The target is a bacterial DUF1311 domain-containing protein.

Target sequence: MAIFSCLSLFGQSVSKHPIDVELDRCLQDSSGQSTAGMRECTYAAMDAWDDAMNKTYVELMMALSPASQDSLRQAQRAWLVFRDSQFALNDQVYMNDLNGTMYHVMASYANMDVVKRRAEELRNMMEIVKLK

Starting binder: MAEDKIPLSELRRGSSNKEELFEELLEIAKEEYGMTPEELLEFLKNIFELDEEDEAAFRRAVEEVRRRNR

Folding the sequences together gives this model.
Amino acid sequence: MAIFSCLSLFGQSVSKHPIDVELDRCLQDSSGQSTAGMRECTYAAMDAWDDAMNKTYVELMMALSPASQDSLRQAQRAWLVFRDSQFALNDQVYMNDLNGTMYHVMASYANMDVVKRRAEELRNMMEIVKLK
Amino acid sequence: MAEDKIPLSELRRGSSNKEELFEELLEIAKEEYGMTPEELLEFLKNIFELDEEDEAAFRRAVEEVRRRNR
Repeated sequence: MAIFSCLSLFGQSVSKHPIDVELDRCLQDSSGQSTAGMRECTYAAMDAWDDAMNKTYVELMMALSPASQDSLRQAQRAWLVFRDSQFALNDQVYMNDLNGTMYHVMASYANMDVVKRRAEELRNMMEIVKLK
Repeated sequence: MAEDKIPLSELRRGSSNKEELFEELLEIAKEEYGMTPEELLEFLKNIFELDEEDEAAFRRAVEEVRRRNR
């Protein structure tokens, strides 16, 4: 029997993450309508996702066995290398290969999304670990 | 001593949210694991490289949590 019926029963939990809600509110504010304001909104969201990621990393370390802690540390170290390389790629494409201040906003958004996706990956693992 | 630790500053670039992170971790550590602030600090030192500013932020977070819980 399909389990997504149970997930539909929890449909209220598919509302946007509070960080996404705050980003949308910031962008809709008049100060968030300029390219500088959009970058500030996006940077604040990236900081919030970074905080969420680091919180979850520590929660996982508290819950995991020593061997799993070592694997997580190695995975996170590798992700940090990936993050910096992807930021460099995004910045090069959007700020140097393309012309216009809107592309600078796109670079900020792309960089934020790298951090958001990692925070979501770690949160997903933590939720599974909590079920045992 | 040979294990590489991730510097906390490398994960958190230019953010002022460090105290809030520590406040949340203090609550989780106490409620879920029964850890004292001193035990949590030692745990964080084992998984992160903490500089002097990190430790100062941790102490401020401890005072804030204690203030809220009195």

All structures and binding effects here are computed estimates that await experimental confirmation.

Problem: The starting binder is the first reference. Its loop residues Asp4 and Asn17 hydrogen-bond to target Arg73 and Asp51, respectively. Binder Ile6 rests on target Tyr57, Gln76 and Leu80, and binder Tyr33 on target Met62. Judge the mutant with p.Asp4Arg, p.Ile6Phe, p.Asn17Ala and p.Tyr33Phe: does predicted binding drop?

Solution: Yes, it drops. Phe6 trades target Tyr57 for Arg73. Arg4 bonds to target Arg77, but Ala17 and binder Lys5 lose hydrogen bonds, which may explain the decline.

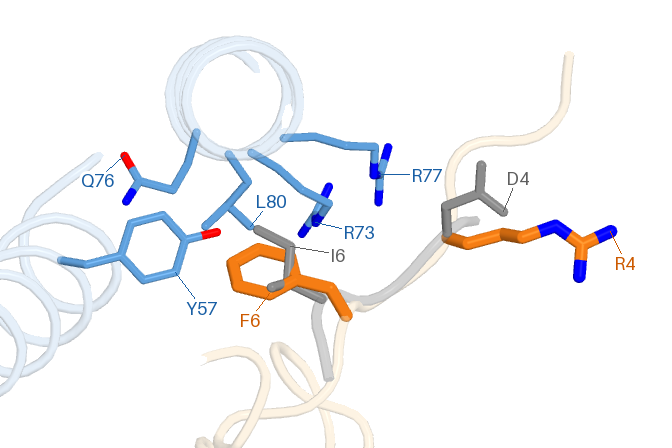
Substitutions p.Ile6Phe and p.Asp4Arg near target Arg73, Arg77 and Leu80, with old side chains gray, new ones orange and target residues blue. Here and below, any dashes link polar atoms that lie close in one sampled model; the text follows the consensus of the predictions, so the two can differ.

Problem: Binder loop residue Leu11 only grazes target Asp50 and Arg83. Is p.Leu11Met predicted to hold the target as well as before?

Solution: Yes, and even better, so it becomes the reference. Met11 lies against target Asn54, Tyr57, Gln76 and Leu80, with a backbone hydrogen bond to target Arg83. Its flexible, unbranched chain probably reaches where leucine fits poorly.

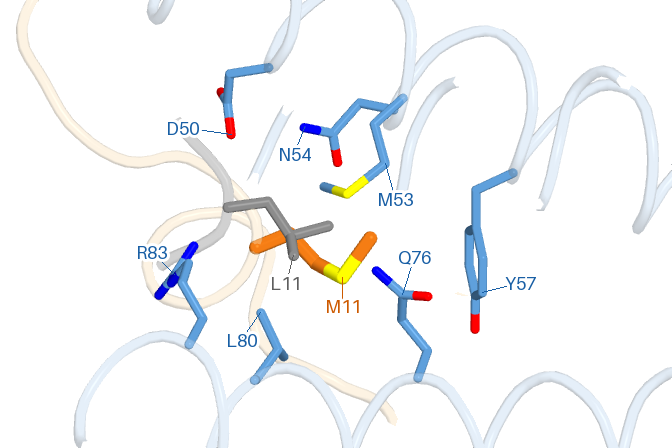
Substitution p.Leu11Met among target Asn54, Tyr57, Gln76 and Leu80.

Problem: Binder loop residue Gly14 skims target Asp47, and Leu40, in helix 2, hardly reaches target Met62. Is the mutant with p.Gly14Ser and p.Leu40Phe predicted to be stronger or weaker than the reference?

Solution: Stronger, and both substitutions carry forward. Ser14 makes little contact, while Phe40 covers target Val58 and Met62. Filling this hydrophobic patch plausibly helps, although neither change is tested alone.

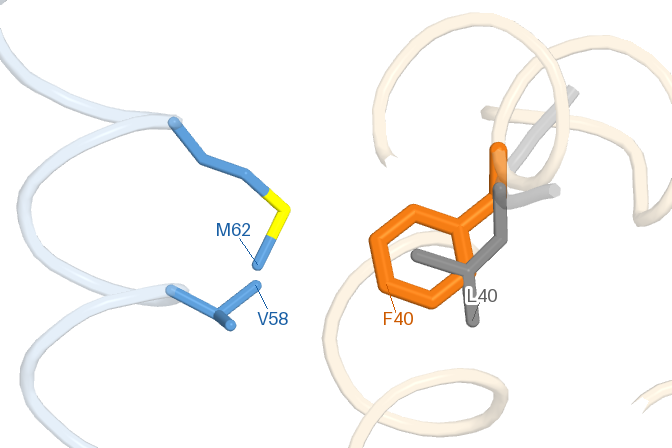
Substitution p.Leu40Phe beside target Val58 and Met62.

Problem: Binder Glu10 brushes target Leu80 and Arg83, and Met11 meets target Asn54, Tyr57 and Gln76. In the binder's helices, Glu24 pairs with target Lys55, and Ile47 contacts target Val58 and Met61. Would ordering p.Glu10Arg, p.Met11Tyr, p.Glu24Gln and p.Ile47Ala together give a better predicted binder?

Solution: No, a far worse one. Tyr11 lands on target Tyr43, Met46 and Asp47, and salt bridges to target Lys55 and Asp51 disappear. The ring may be too bulky for methionine's site.

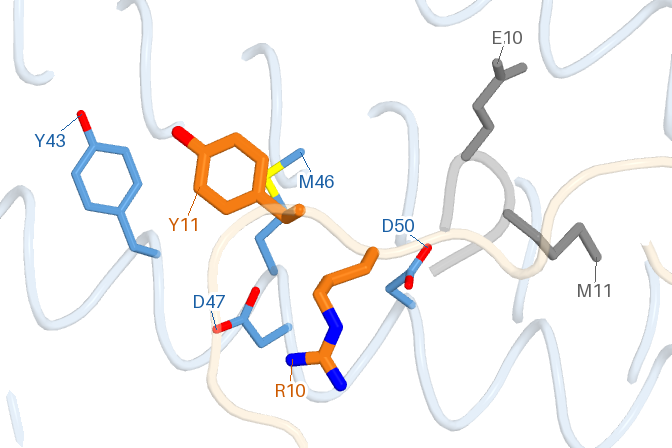
Substitutions p.Met11Tyr and p.Glu10Arg near target Tyr43, Met46 and Asp50, with the old binder overlaid on the new pose.

Problem: Binder loop residues Pro7 and Ser16 have no lasting target contact. Do you expect p.Pro7Lys with p.Ser16Gly to leave the target more firmly bound?

Solution: Yes, more firmly in the prediction, making this the reference. Neither new residue makes much contact, but binder Glu10 and Met11 regain backbone hydrogen bonds to target Arg83. A more flexible loop may settle more easily.

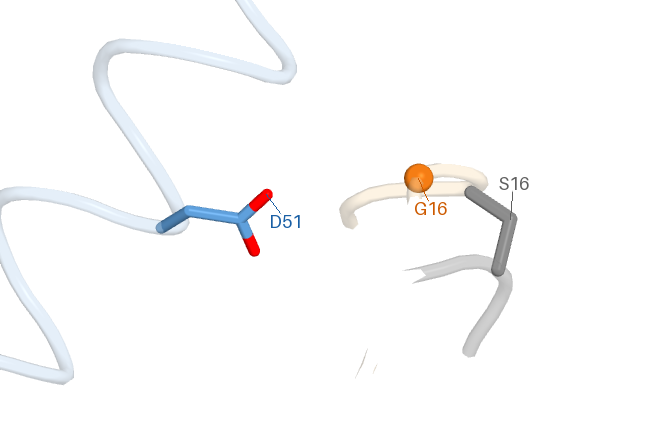
Substitution p.Ser16Gly near target Asp51.

Problem: Binder loop residue Arg13 forms a salt bridge with target Asp84 and contacts target Asp50, Arg83 and Phe87. Tyr33, in binder helix 1, touches target Met62. Judge p.Arg13Tyr with p.Tyr33Trp: does computed binding drop?

Solution: Yes, it drops. Tyr13 meets target Met46, Asp50 and Phe87, and Trp33 adds target Ala63. The extra packing apparently cannot replace the salt bridge and lost contacts of neighboring loop residues.

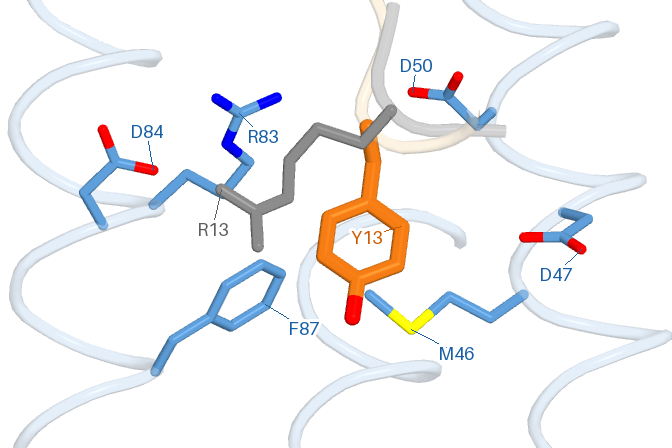
Substitution p.Arg13Tyr near target Asp50, Asp84 and Phe87.

Problem: Binder Ser14 hydrogen-bonds to target Asp47, Asp50 and Asp51, and Ser15 to target Asp47. Leu8 grazes target Asn54, and Tyr33 meets target Met62. With p.Leu8Phe, p.Ser14Lys, p.Ser15Thr and p.Tyr33Phe, is the modelled hold as good as before?

Solution: No, it is far poorer. Thr15 keeps a bond to target Asp47, but Lys14 disengages and binder Arg13 loses its salt bridge. Lysine may not fit where serine does.

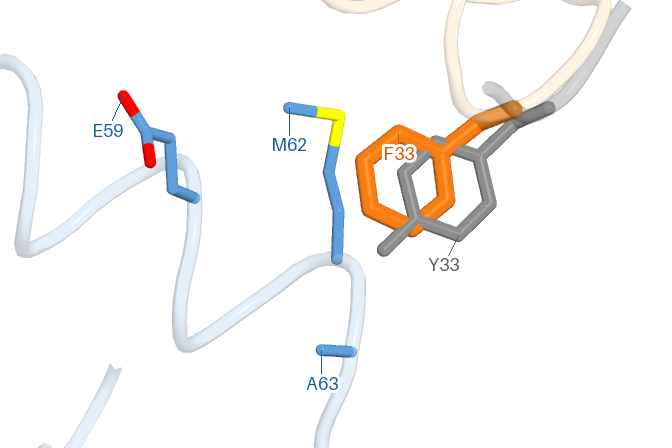
Substitution p.Tyr33Phe beside target Met62 and Ala63.

Problem: Binder Ser14 bonds to the target's aspartate cluster, while Val62, in helix 3, makes no steady contact. Is the mutant with p.Ser14Gly and p.Val62Ala a stronger or weaker predicted binder?

Solution: Weaker. Gly14 only skims target Asp47 and Asp50, and Ala62 stays off the target. Losing serine's hydrogen bonds is the likelier cause.

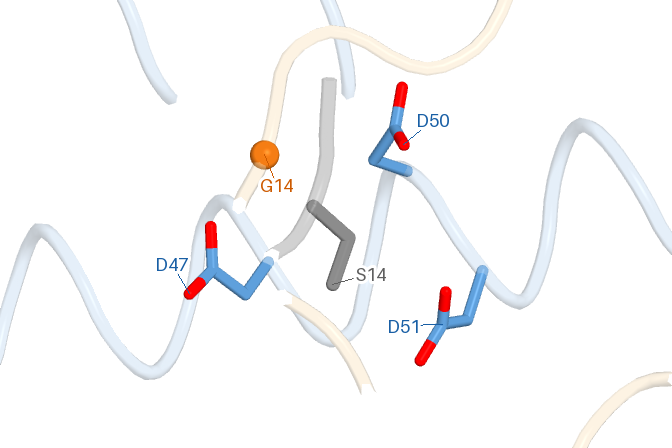
Substitution p.Ser14Gly near target Asp47, Asp50 and Asp51.

Problem: Binder Asp4 brushes target Arg73 and Arg77, and Glu24 pairs with target Lys55. Leu25 contacts target Lys55 and Val58, and Phe40 covers target Val58 and Met62. Would ordering p.Asp4Gly, p.Glu24Asn, p.Leu25Val and p.Phe40Leu together improve predicted binding?

Solution: No, it is much worse. Gly4 gains a backbone bond to target Arg77, but Asn24 lacks the salt bridge, Val25 retains only target Val58, and Leu40 scarcely reaches target Met62. The smaller side chains probably leave the helices underpacked against the target.

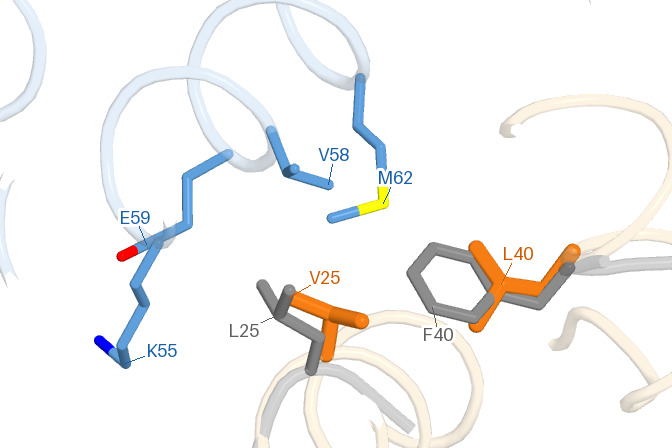
Substitutions p.Leu25Val and p.Phe40Leu near target Lys55, Val58 and Met62.

Problem: Binder Ser14 and Ser15 both hydrogen-bond to the acidic patch around target Asp47. In your view, would p.Ser14Lys with p.Ser15Lys bind more firmly in the model?

Solution: No, less firmly. Lys14 merely leans on target Asp47, Lys15 has no stable partner, and binder Arg13 loses its salt bridge. Hydrogen-bond geometry seems to matter more here than opposite charge.

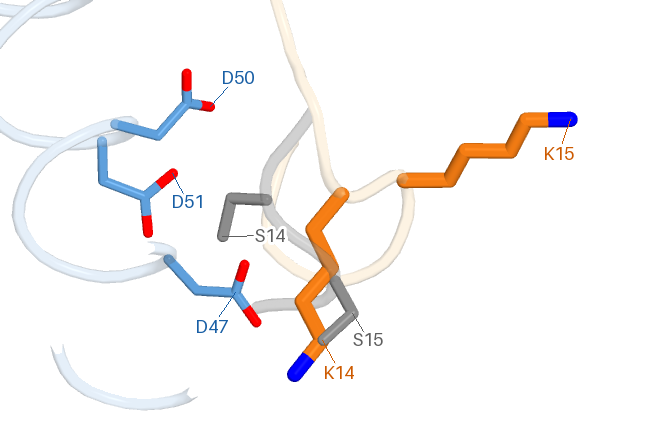
Substitutions p.Ser14Lys and p.Ser15Lys near target Asp47, Asp50 and Asp51.

Problem: Leu25, in binder helix 1, sits against target Lys55 and Val58. Judge p.Leu25Val alone: does predicted binding fall?

Solution: Yes, it falls. Val25 keeps both partners, but binder Glu24 loses its salt bridge to target Lys55, and Ser14 its bond to target Asp51. Shorter, beta-branched valine may shift how the helix sits.

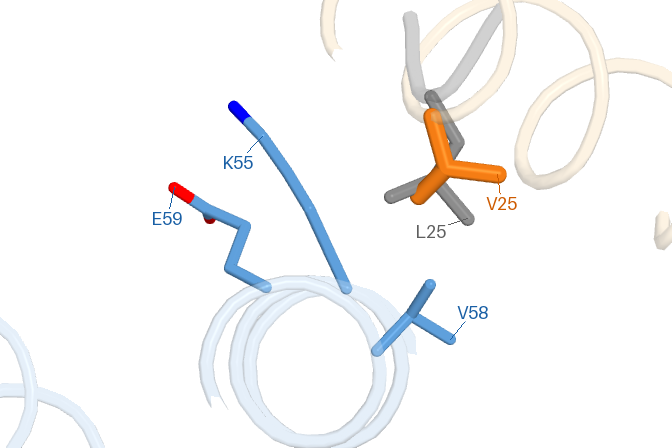
Substitution p.Leu25Val beside target Lys55 and Val58.

Problem: Binder loop residue Phe48 rests on target Tyr57 and Val58, whereas binder Lys18, Lys30 and Val62 lack steady contacts. With p.Lys18Pro, p.Lys30Arg, p.Phe48Leu and p.Val62Ala, is the mutant expected to hold on as well?

Solution: Yes, and even better, so it becomes the reference. Leu48 only brushes its partners, the other new residues stay clear, and binder Leu21 regains target Asn54. These contacts do not readily explain the gain.

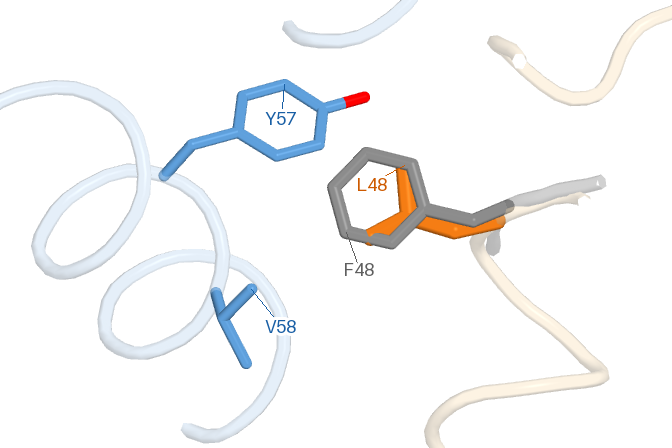
Substitution p.Phe48Leu beside target Tyr57 and Val58.

Problem: Binder Ile6 nestles among target Arg73, Gln76, Arg77 and Leu80, and Phe43, in helix 2, covers target Met61 and Met62. Is p.Ile6His with p.Phe43Asp computed to be stronger or weaker than the reference?

Solution: Far weaker. The mutant cannot be placed reliably, so its contacts are unknown. Putting polar groups at two packing sites, especially a charge against methionines, is probably costly.

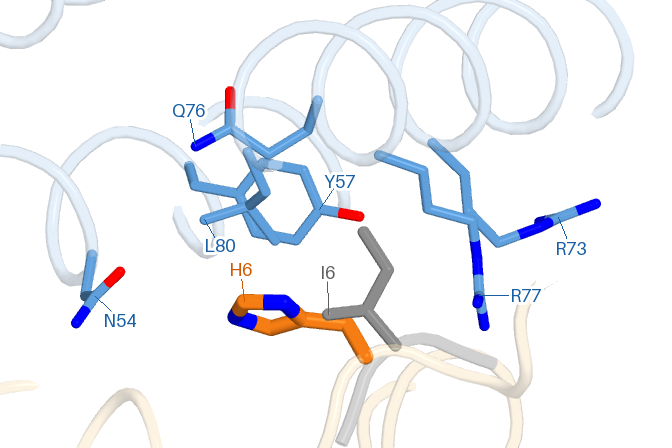
Substitution p.Ile6His with target Arg73, Gln76, Arg77 and Leu80.

Problem: Binder Met11 spans target Asn54, Tyr57, Gln76 and Leu80. Would ordering p.Met11Leu give a better predicted binder?

Solution: No, a worse one. Leu11 keeps the first three partners but loses target Leu80 and the backbone bond to target Arg83. This again suggests that methionine's reach helps seat the loop.

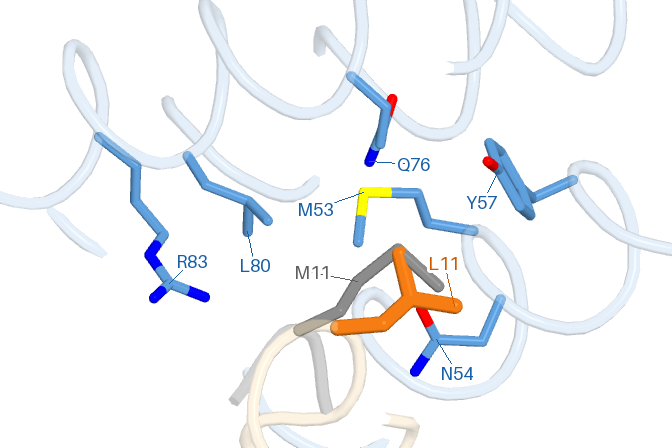
Substitution p.Met11Leu among target Tyr57, Gln76, Leu80 and Arg83.

Problem: Binder Glu10 has a backbone hydrogen bond to target Arg83, while Arg12 forms a salt bridge with target Asp51 and touches target Asn54. Do you expect p.Glu10Gln with p.Arg12Pro to bind more firmly?

Solution: No, far less firmly in the prediction. Gln10 keeps its bond, but Pro12 loses contact and binder Met11 leaves target Asn54 and Tyr57. Proline removes the charge and probably distorts the loop.

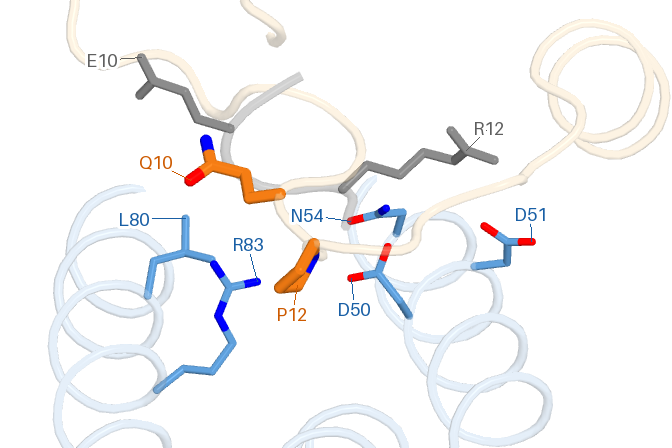
Substitutions p.Glu10Gln and p.Arg12Pro near target Asp51, Asn54 and Arg83.

Problem: Binder Asp4 makes a backbone hydrogen bond to target Arg77. Judge p.Asp4Gln: does modelled binding drop?

Solution: No, it holds about steady, and the reference stays. Gln4 makes the same bond, which presumably depends little on the side chain.

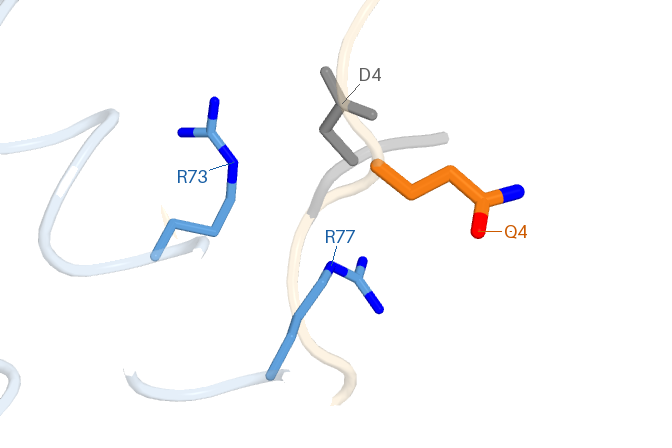
Substitution p.Asp4Gln near target Arg73 and Arg77.

Problem: Binder Lys5 has a backbone bond to target Arg77, and Met11 occupies the site around target Tyr57 and Leu80. With p.Lys5Ala and p.Met11Glu, is the predicted hold as good as before?

Solution: No, it is much poorer. Ala5 loses the bond, and Glu11 moves away to graze target Asp47 and Phe87. A carboxylate probably suits methionine's partly hydrophobic site badly.

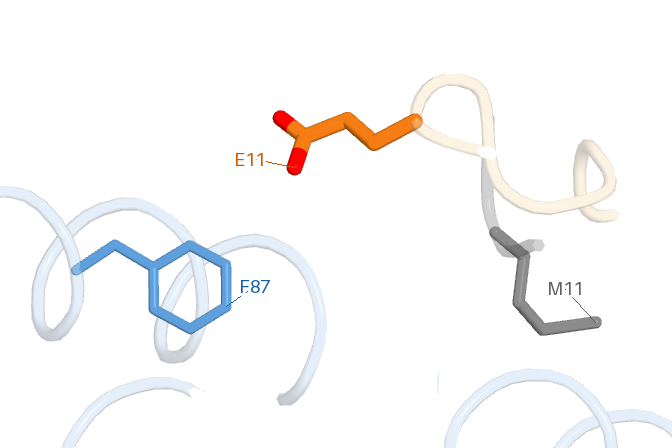
Substitution p.Met11Glu near target Phe87, with the old binder overlaid on the new pose.

Problem: Binder Arg12 engages target Asp51 and Asn54, while Ala29, in helix 1, hardly reaches target Met62. Is p.Arg12Met with p.Ala29Trp a stronger or weaker predicted binder?

Solution: Much weaker. Trp29 covers target Val58, Glu59 and Met62, but Met12 cannot form the salt bridge, and neighboring loop contacts rearrange. Lost charge, added bulk or both could be responsible.

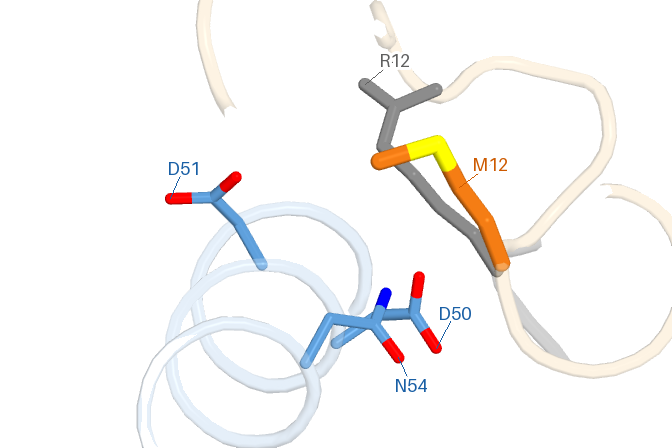
Substitution p.Arg12Met near target Asp50, Asp51 and Asn54.

Problem: Binder Lys5 bonds to target Arg77, and Ser15 to target Asp47. Ala29 skims target Met62, and Phe40 covers target Val58 and Met62. Would ordering p.Lys5Gln, p.Ser15Ala, p.Ala29Ile and p.Phe40Ile together give a better computed binder?

Solution: No, a far worse one. Gln5 keeps its backbone bond and Ile29 meets target Met62, but Ala15 and Ile40 both disengage. The missing hydroxyl and ring probably outweigh the new packing.

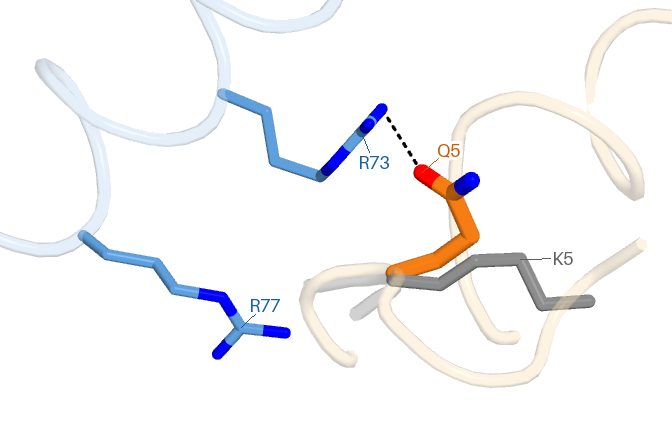
Substitution p.Lys5Gln near target Arg73 and Arg77.

The best design overall, predicted to bind far better than the start, carries p.Pro7Lys, p.Leu11Met, p.Gly14Ser, p.Ser16Gly, p.Lys18Pro, p.Lys30Arg, p.Leu40Phe, p.Phe48Leu and p.Val62Ala. Its interface is modelled with confidence.

Final binder: MAEDKIKLSEMRRSSGNPEELFEELLEIAREEYGMTPEEFLEFLKNILELDEEDEAAFRRAAEEVRRRNR

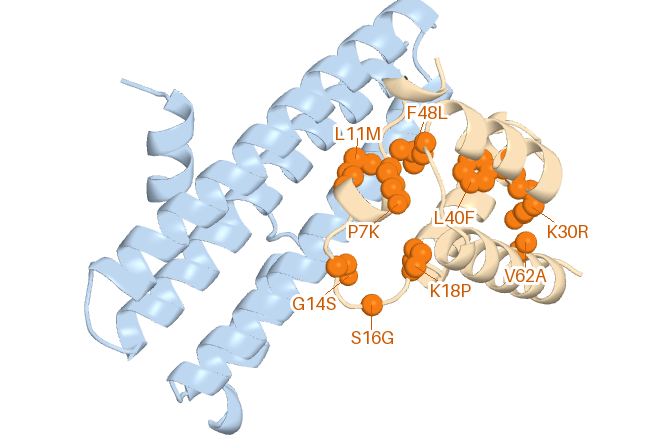
The final complex, with the target pale blue, the binder pale orange and side chains that differ from the start as orange spheres.

The predictions favor a binder that combines a closely fitted loop with a hydrophobic helical face. In the loop, the clearest preference is methionine at position 11, reaching target Tyr57 and Leu80. Evidence from combined substitutions also supports isoleucine at 6, arginines at 12 and 13 for target Asp51 and Asp84, and small hydrogen-bonding serines at 14 and 15 near target Asp47. Position 4 accepts either aspartate or glutamine.

On the binder's helices, the predictions favor leucine over valine at 25 and, less directly, glutamate at 24 for target Lys55 and phenylalanines at 40 and 43 over target Val58, Met61 and Met62. Binder Leu44 and Ile47 complete that face. They disfavor mutants that put lysine in place of the loop serines, remove either of those arginines, bring charge or a ring to position 11, or make the helical contact residues smaller or acidic.